The binder, a nanobody, covers a surface of 5-formyltetrahydrofolate cyclo-ligase from a Lentisphaerota bacterium where helices, short strands and loops meet. Exposed hydrophobic side chains lie there among charged ones. All structures and outcomes below come from computation, and none has been measured.

Target sequence: MGTSEQKSSLRKAMRLQRKRMPPREVERRSREAQKRIVALDEFRSARRVGLYLPVGNETRTDGVLAQCRRLGIRVCVPAYSPKRGCYAMAWFDEEMKLVPGWKGVPEPYPRRWAGRTRLDMIIVPGLAFDRMGRRLGQGGGHYDRLLKAAGRSAGLKVGLAFDRQIVPRVPTDKGDITMDLVATESRVIRVRRRLMRRLKKKGAR

Starting binder: EVQLVESGGGLVQAGESLRLSCAASGSDYPIDTMGWYRQPPGKQREGVAAISLMGKIKYAESVKGRFAISKANAKNTVYLQMNSLRPEDTAVYYCKVTILAKDYWGQGTQVTVSS

Backbone model:
Amino acid sequence: MGTSEQKSSLRKAMRLQRKRMPPREVERRSREAQKRIVALDEFRSARRVGLYLPVGNETRTDGVLAQCRRLGIRVCVPAYSPKRGCYAMAWFDEEMKLVPGWKGVPEPYPRRWAGRTRLDMIIVPGLAFDRMGRRLGQGGGHYDRLLKAAGRSAGLKVGLAFDRQIVPRVPTDKGDITMDLVATESRVIRVRRRLMRRLKKKGAR
Amino acid sequence: EVQLVESGGGLVQAGESLRLSCAASGSDYPIDTMGWYRQPPGKQREGVAAISLMGKIKYAESVKGRFAISKANAKNTVYLQMNSLRPEDTAVYYCKVTILAKDYWGQGTQVTVSS
Repeated sequence: MGTSEQKSSLRKAMRLQRKRMPPREVERRSREAQKRIVALDEFRSARRVGLYLPVGNETRTDGVLAQCRRLGIRVCVPAYSPKRGCYAMAWFDEEMKLVPGWKGVPEPYPRRWAGRTRLDMIIVPGLAFDRMGRRLGQGGGHYDRLLKAAGRSAGLKVGLAFDRQIVPRVPTDKGDITMDLVATESRVIRVRRRLMRRLKKKGAR
Repeated sequence: EVQLVESGGGLVQAGESLRLSCAASGSDYPIDTMGWYRQPPGKQREGVAAISLMGKIKYAESVKGRFAISKANAKNTVYLQMNSLRPEDTAVYYCKVTILAKDYWGQGTQVTVSS
């Protein structure tokens, strides 16, 4: 079975599993996952954070958003850029409204692009994640392109998910971007690859 | 389809309190704004209070200091705590939510404040 077929099969399974979650469970598990994000030292010291606006039963982000407001952390969210032909980060503040975007996805209005501004952290949705930080998205490649274009300006890449979305292995292609952390209702997975690079760097000195 | 379930209305005496609630369901998209409007007898519907996704709150001048709007995180439920009620607060109260620039209205709940 090829990688594309493996991804398609996993997406179908994960969509169904998530669609079946009762609203109370989505709310409860989202609350616990978000507590773990706001407790991170990396979050508490952040000045600019990328966030997503949840659709369907995606893990909620309203608690992270509220904490950003309380701490004065500036927030941006994805919006479609016709000029670039892809999604980019746009500022989202309390004076803005949410309107339908290019494919009906909520986007802030008026649109103010974050541009080349460096983010300290970006919270990323997905259908599945594994312990190596691999991510399975909806299949359009939008987040992979967004993160690749941002490069180091994306800051710390944090997957936000439910425990049931953590799988043994996510099938990957060469263009797929990996997470630095994955937060769920029960834990924060710090990707061992990144930790091992830090330990090797310290040990080589 | 978006559904709004309102509750909490009733008959009370001046100076008493009521709490309205409104639970929204049936949308796959985030709710941008949740709020309350009211229509007093023989008058036009008027805004009472609103809270945005970012947490910005607005009140009508006539209710500032007496009414408090809040929402339950991730429950899509908005509340209106109405304290120190006056006969002038008598109205049908409507929940409103905005999703992707479209407004959705509840069926309304009667609040009657007797002197």

Residues are numbered sequentially along each chain, not by an antibody scheme. Changes are always in the binder, and the residues they contact are the target's. Each design is made from and compared with the template, the best design so far, which is initially the starting binder.

## Design 1: positions 32 and 101

The changes are aspartate 32 to glutamate in CDR1 and alanine 101 to histidine in CDR3. Asp32 lies against target Lys97 and Leu98 and hydrogen-bonds to the Leu98 backbone, while Ala101 only grazes that strand. Predicted binding is weaker. Glu32 keeps the hydrogen bond but leaves Lys97, which His101 now touches while forming a backbone hydrogen bond with Leu98. These contacts do not clearly explain the loss.

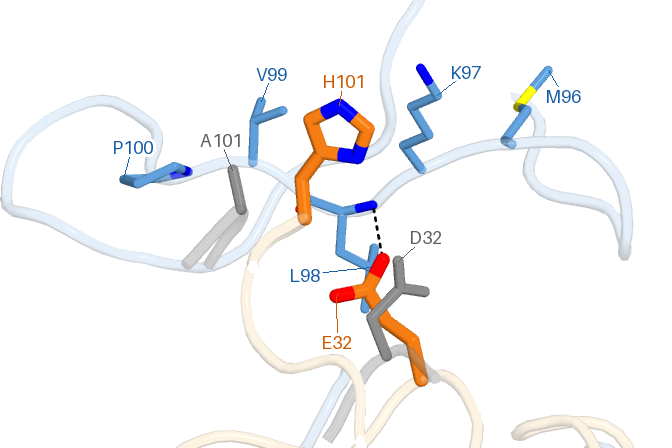
Aspartate 32 to glutamate and alanine 101 to histidine beside target Lys97 and Leu98, with old side chains gray, new ones orange and target residues blue. The close-ups each come from a single predicted structure, whose polar contacts are dashed; only those that persist from model to model count as bonds in the text.

## Design 2: position 54

In CDR2, the change is methionine 54 to valine. Met54 rests on target Leu65, Phe92, Asp93 and Glu94, and its backbone hydrogen-bonds to Arg69. The result is weaker predicted binding. Val54 reaches only Leu65 and Ala66, and neighbouring binder residues lose their contacts with Phe92 and Arg69, although binder Lys56 gains a salt bridge to Glu94. A short, branched side chain probably cannot span this patch.

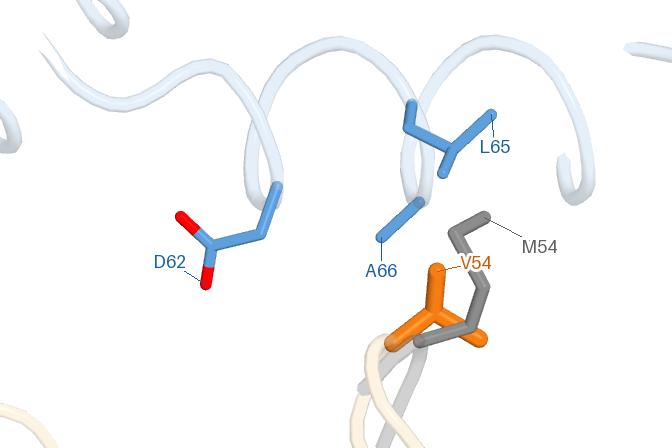
Methionine 54 to valine near target Asp62, Leu65 and Ala66, with the old binder laid onto the new pose.

## Design 3: positions 32, 54 and 100

This design changes aspartate 32 to glycine, methionine 54 to phenylalanine and leucine 100 to aspartate. Asp32 contacts target Leu98, Met54 covers the Leu65 and Phe92 patch, and Leu100 in CDR3 sits on Pro100 and Pro106. Predicted binding is much weaker, and the binder cannot be placed reliably. Putting a charge against two nonpolar proline rings is a plausible cost, though the three effects cannot be separated.

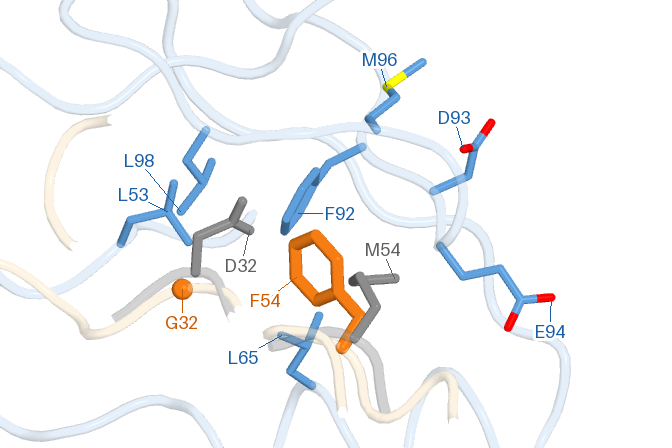
Methionine 54 to phenylalanine and aspartate 32 to glycine, laid onto the template's pose near target Leu65, Phe92 and Leu98.

## Design 4: positions 29 and 101

Here the changes are tyrosine 29 to glycine and alanine 101 to valine. Tyr29 in CDR1 leans on target Val55 and Pro106, and Ala101 brushes Leu98, Val99 and Pro100. Binding is predicted to be far weaker. No dependable pose emerges, so it is unclear whether the missing ring, the branched valine or their combination is responsible.

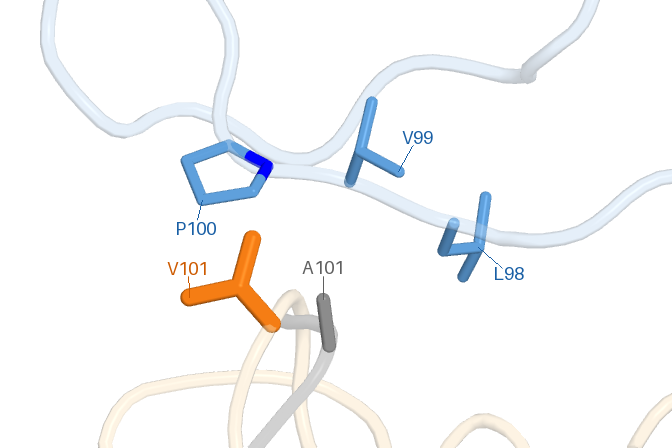
Alanine 101 to valine, laid onto the template's pose beside target Leu98, Val99 and Pro100.

## Design 5: position 54

The single change is methionine 54 to tryptophan, at the residue that covers target Leu65, Phe92, Asp93 and Glu94. Predicted binding is stronger, and this design becomes the template. Trp54 keeps all four partners and also lies against Arg69 and Val75. In the framework, binder Ala74 gains contact with Val26 and a backbone hydrogen bond to Glu27. The broad indole ring probably fills the largely hydrophobic patch more completely than methionine does.

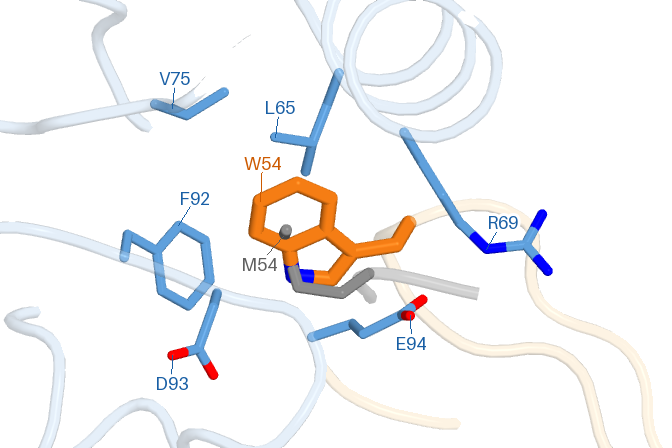
Methionine 54 to tryptophan among target Leu65, Arg69, Val75, Phe92, Asp93 and Glu94.

## Design 6: positions 29, 53 and 54

The design combines tyrosine 29 to phenylalanine, leucine 53 to tyrosine and tryptophan 54 to phenylalanine. Tyr29 touches target Val55, Gly104 and Pro106, while binder Leu53 shares Leu65 and Phe92 with Trp54. Predicted binding is about the same, and the template stays. Phe29 loses Gly104, Phe54 loses Val75, and the framework contacts of Ala74 recede. Tyr53, however, extends to target Leu53 and Leu98, so gains and losses may cancel.

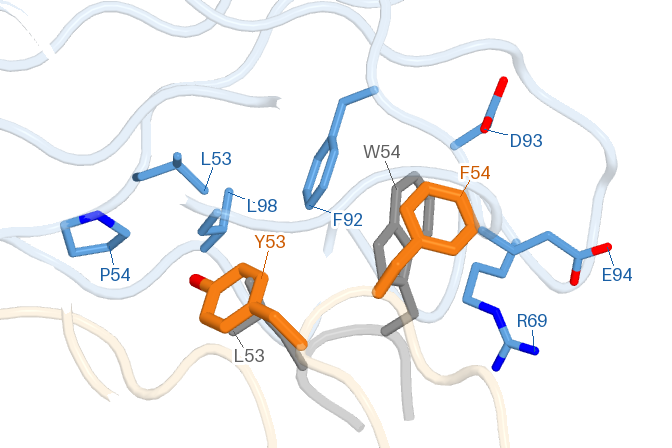
Tryptophan 54 to phenylalanine and leucine 53 to tyrosine near target Leu53, Arg69, Phe92 and Leu98.

## Design 7: positions 29 and 32

Two CDR1 changes are paired, tyrosine 29 to glycine and aspartate 32 to asparagine. Tyr29 covers target Val55, Gly104 and Pro106, and Asp32 hydrogen-bonds to the Leu98 backbone. There is no appreciable change in predicted binding, and neither change is kept. Both new residues scarcely reach the target, and binder Asp28 leaves Gly56, but binder Pro30 and Leu100 settle onto Leu98, perhaps compensating. Unlike in design 4, glycine 29 is tolerated here, so its effect appears to depend on context.

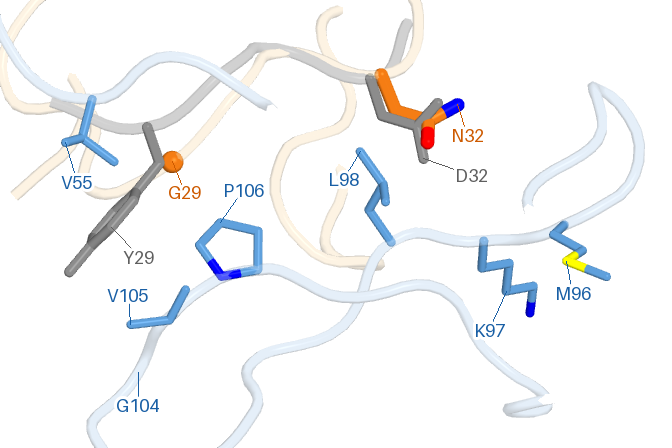
Tyrosine 29 to glycine and aspartate 32 to asparagine near target Val55, Leu98 and Pro106.

## Design 8: positions 28, 53 and 101

The changes are aspartate 28 to glutamate, leucine 53 to isoleucine and alanine 101 to tyrosine. Asp28 and Ala101 form backbone hydrogen bonds with target Gly56 and Leu98 respectively, and binder Leu53 rests on Leu65 and Phe92. Much weaker binding is predicted. The binder shifts: Glu28 has no stable partner, Ile53 trades Phe92 for Asp62 and Ala66, and Tyr101 lands on Arg31 and Lys35. Framework contacts with Val26, Glu27 and Asp62 also go. The new arrangement seems a poorer fit, though no single change can be blamed.

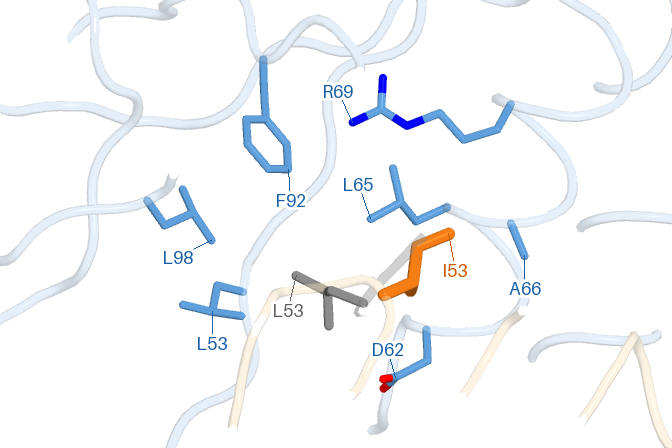
Leucine 53 to isoleucine near target Asp62, Leu65, Ala66 and Phe92.

## Design 9: positions 28, 54 and 100

This design changes aspartate 28 to threonine, tryptophan 54 to tyrosine and leucine 100 to valine. Asp28 touches target Gly56, Trp54 reaches across its patch to Val75, and Leu100 covers Val99, Pro100 and Pro106. Predicted binding weakens. Thr28 retains the backbone hydrogen bond to Gly56, but Tyr54 misses Val75, Val100 misses Val99, and binder Ala74 loses its contacts. The smaller side chains probably bury less hydrophobic surface.

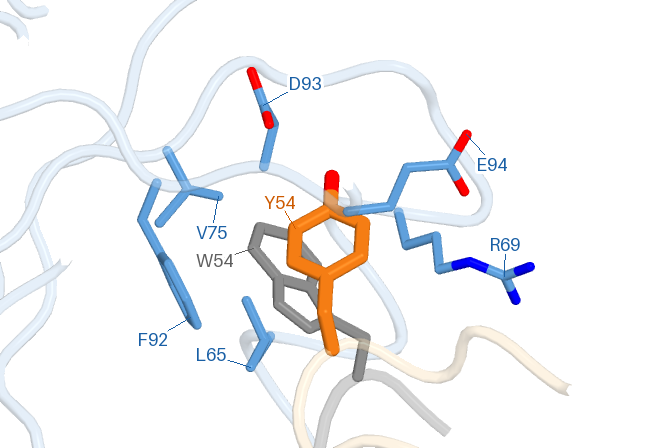
Tryptophan 54 to tyrosine among target Leu65, Arg69, Val75 and Phe92.

## Design 10: positions 29 and 32

The changes are tyrosine 29 to tryptophan and aspartate 32 to glutamine. Tyr29 lies on target Val55, Gly104 and Pro106, and Asp32 bonds to the Leu98 backbone. The pair gives stronger predicted binding, and both changes enter the template. Trp29 adds Val105 to the tyrosine's partners, while Gln32 rests against Leu98 without the hydrogen bond. Wider coverage of this nonpolar surface may help, but the gain belongs to the two changes together.

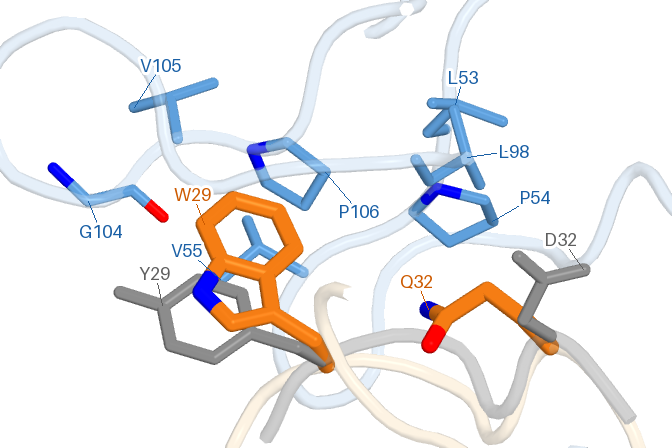
Tyrosine 29 to tryptophan and aspartate 32 to glutamine near target Val55, Leu98, Val105 and Pro106.

## Design 11: positions 55 and 101

The design pairs glycine 55 to leucine in CDR2 with alanine 101 to leucine. Both old residues bond through their backbones, Gly55 to target Arg69 and Ala101 to Leu98. Binding is predicted to be weaker. Leu55 keeps its hydrogen bond and adds Ala66, while Leu101 exchanges its bond for contact with Lys97 and Val99. In the framework, binder Lys71 loses a salt bridge to Asp62 and Lys75 leaves Arg24. The added bulk may nudge the framework away from the target.

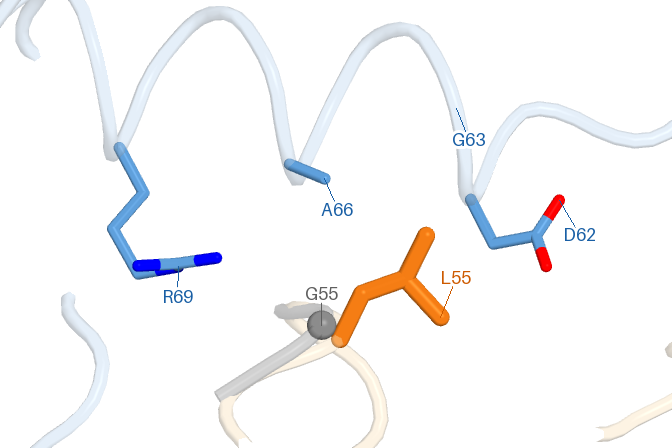
Glycine 55 to leucine beside target Asp62, Ala66 and Arg69.

## Design 12: positions 29 and 32

Here the changes are tryptophan 29 to tyrosine and glutamine 32 to serine. Trp29 spans target Val55 and Gly104 through Pro106, and Gln32 touches Leu98. Predicted binding is essentially unchanged, so the template stands. Ser32 hardly reaches Leu98, and Tyr29 gives up Val105 but hydrogen-bonds to the Gly104 backbone, which may offset the lost packing.

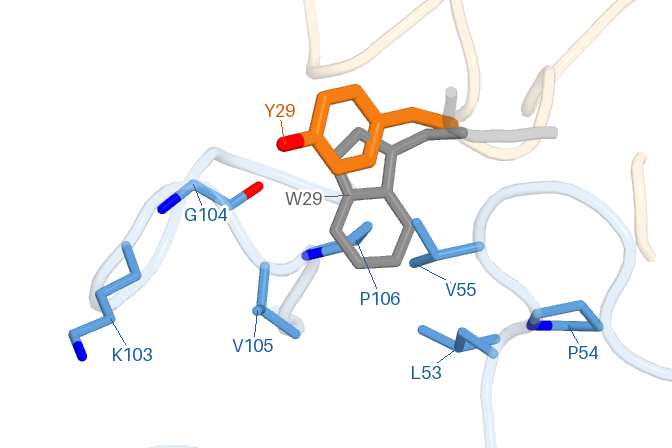
Tryptophan 29 to tyrosine near target Val55, Gly104, Val105 and Pro106.

## Design 13: positions 29 and 32

The changes are tryptophan 29 to asparagine and glutamine 32 to aspartate, again at the residues covering the target's Val55 and Pro106 surface and Leu98. Predicted binding stays level, and the template is retained. Asn29 touches only Pro106 and Asp32 makes glancing contact, while binder Pro30 moves onto Leu98. The contacts do not fully explain why so much packing can be spared, but as in design 7, a large ring at position 29 appears dispensable.

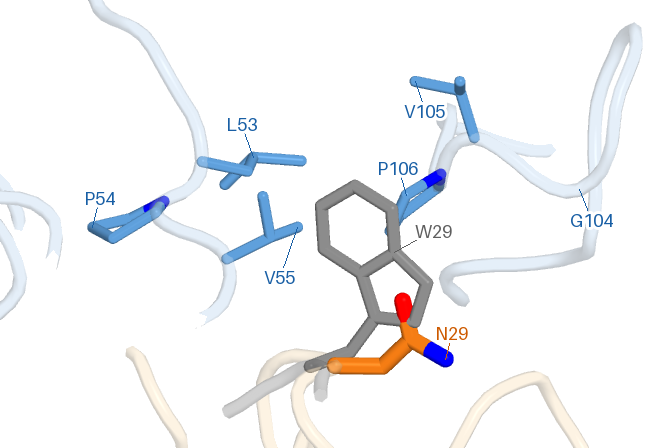
Tryptophan 29 to asparagine near target Val55, Val105 and Pro106.

## Design 14: positions 30, 33 and 101

This design combines proline 30 to phenylalanine, threonine 33 to asparagine and alanine 101 to lysine. Pro30 touches target Pro54, Thr33 has no consistent partner, and Ala101 bonds to the Leu98 backbone. Predicted binding strengthens, and all three changes pass into the template. Phe30 contacts target Leu53, Pro54 and Leu98, Lys101 lies along Lys97 and Val99, and binder Leu100 gains Leu98. Asn33 remains unengaged. An aromatic ring bridging three nonpolar residues is a likely contributor, although it is not tested alone.

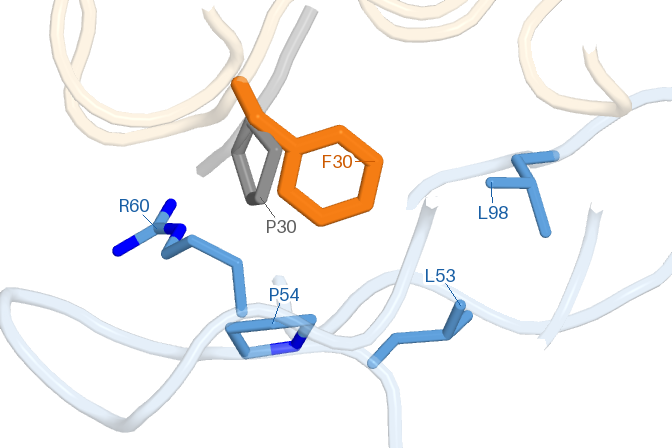
Proline 30 to phenylalanine among target Leu53, Pro54, Arg60 and Leu98.

## Design 15: position 98

The only change is threonine 98 to arginine, at a CDR3 position with no lasting target contact. Weaker binding is predicted. Arg98 brings its positive charge close to target Lys97, and repulsion is the probable cause.

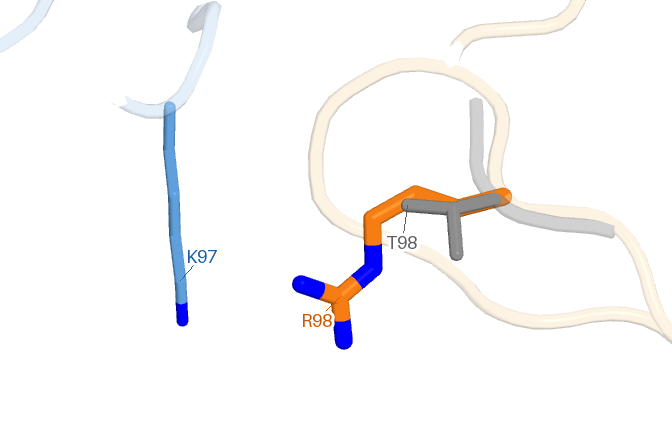
Threonine 98 to arginine near target Lys97.

## Design 16: positions 29, 52 and 102

The changes are tryptophan 29 to valine, serine 52 to threonine and lysine 102 to arginine. Trp29 covers target Val55 and Gly104 through Pro106, whereas Ser52 in CDR2 and Lys102 in CDR3 make no regular contact. Predicted binding is far weaker, with no trustworthy pose. Since glycine and asparagine are tolerated at position 29 in designs 7 and 13, loss of the ring seems an insufficient explanation, and the cause remains open.

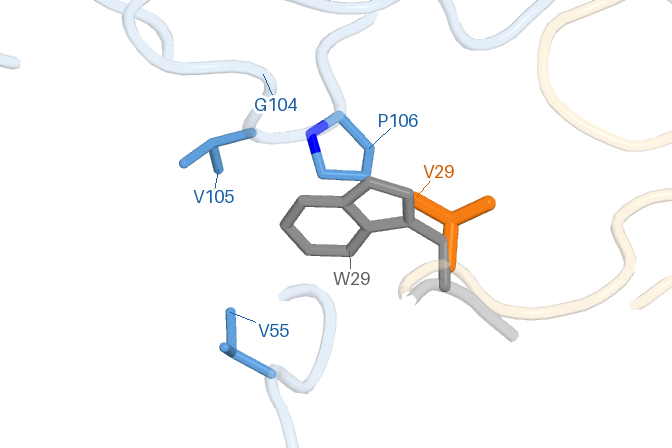
Tryptophan 29 to valine, laid onto the template's pose near target Val55, Gly104, Val105 and Pro106.

## Design 17: positions 32, 56 and 100

The design changes glutamine 32 to serine, lysine 56 to arginine and leucine 100 to asparagine. Gln32 touches target Leu98, Lys56 in CDR2 lies against Arg69, and Leu100 covers Leu98, Val99, Pro100 and Pro106. Much weaker predicted binding follows, and the model finds no convincing placement. Serine 32 is tolerated in design 12, so suspicion falls on the other changes, especially a polar amide on the nonpolar surface that leucine covered.

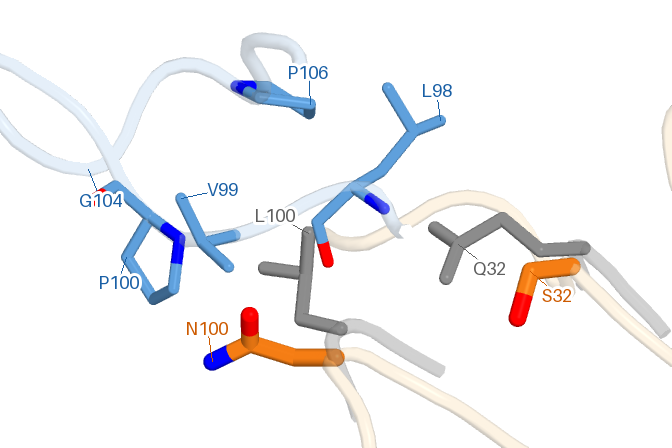
Leucine 100 to asparagine and glutamine 32 to serine, laid onto the template's pose near target Leu98, Val99, Pro100 and Pro106.

## The resulting binder

Design 14 is the best overall, with a confidently modelled interface and much stronger predicted binding than the starting binder. It carries six changes, which give Trp29, Phe30, Gln32, Asn33, Trp54 and Lys101.

Final sequence: EVQLVESGGGLVQAGESLRLSCAASGSDWFIQNMGWYRQPPGKQREGVAAISLWGKIKYAESVKGRFAISKANAKNTVYLQMNSLRPEDTAVYYCKVTILKKDYWGQGTQVTVSS

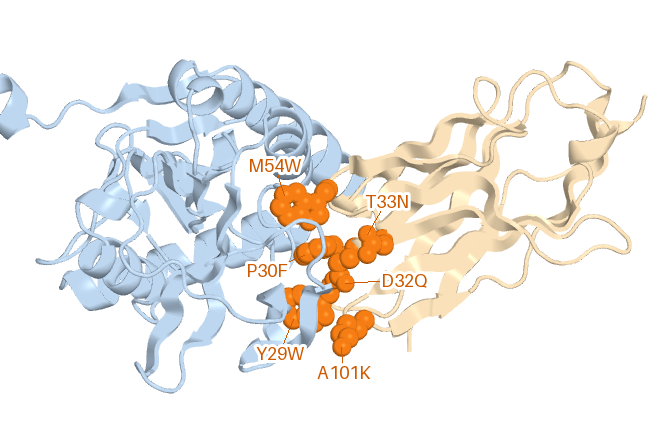
The whole final complex, with the target pale blue, the binder pale orange and side chains that differ from the start as orange spheres.

## What the predictions favor

The predictions favor broad hydrophobic coverage of this target. The clearest preference is for a large aromatic side chain, ideally tryptophan, at binder position 54, over target Leu65, Arg69, Val75 and Phe92, with binder Leu53 alongside. Leucine suits position 100, over target Leu98 through Pro100 and Pro106: every design replacing it has weaker predicted binding, though each also carries other changes.

In CDR1, phenylalanine 30 against target Leu53, Pro54 and Leu98 is favored as part of a group of changes. Tryptophan 29 with glutamine 32 serves well, but these positions also accept smaller polar residues. Framework residues 71 to 75 complete the interface against target Pro23 to Glu27, Arg60 and Asp62, including a salt bridge from binder Lys71 to Asp62.

The predictions argue against valine at position 54 and against arginine at position 98, close to target Lys97, although lysine is accommodated at 101. Less certainly, they discourage polar or charged side chains at position 100 and added bulk at position 55.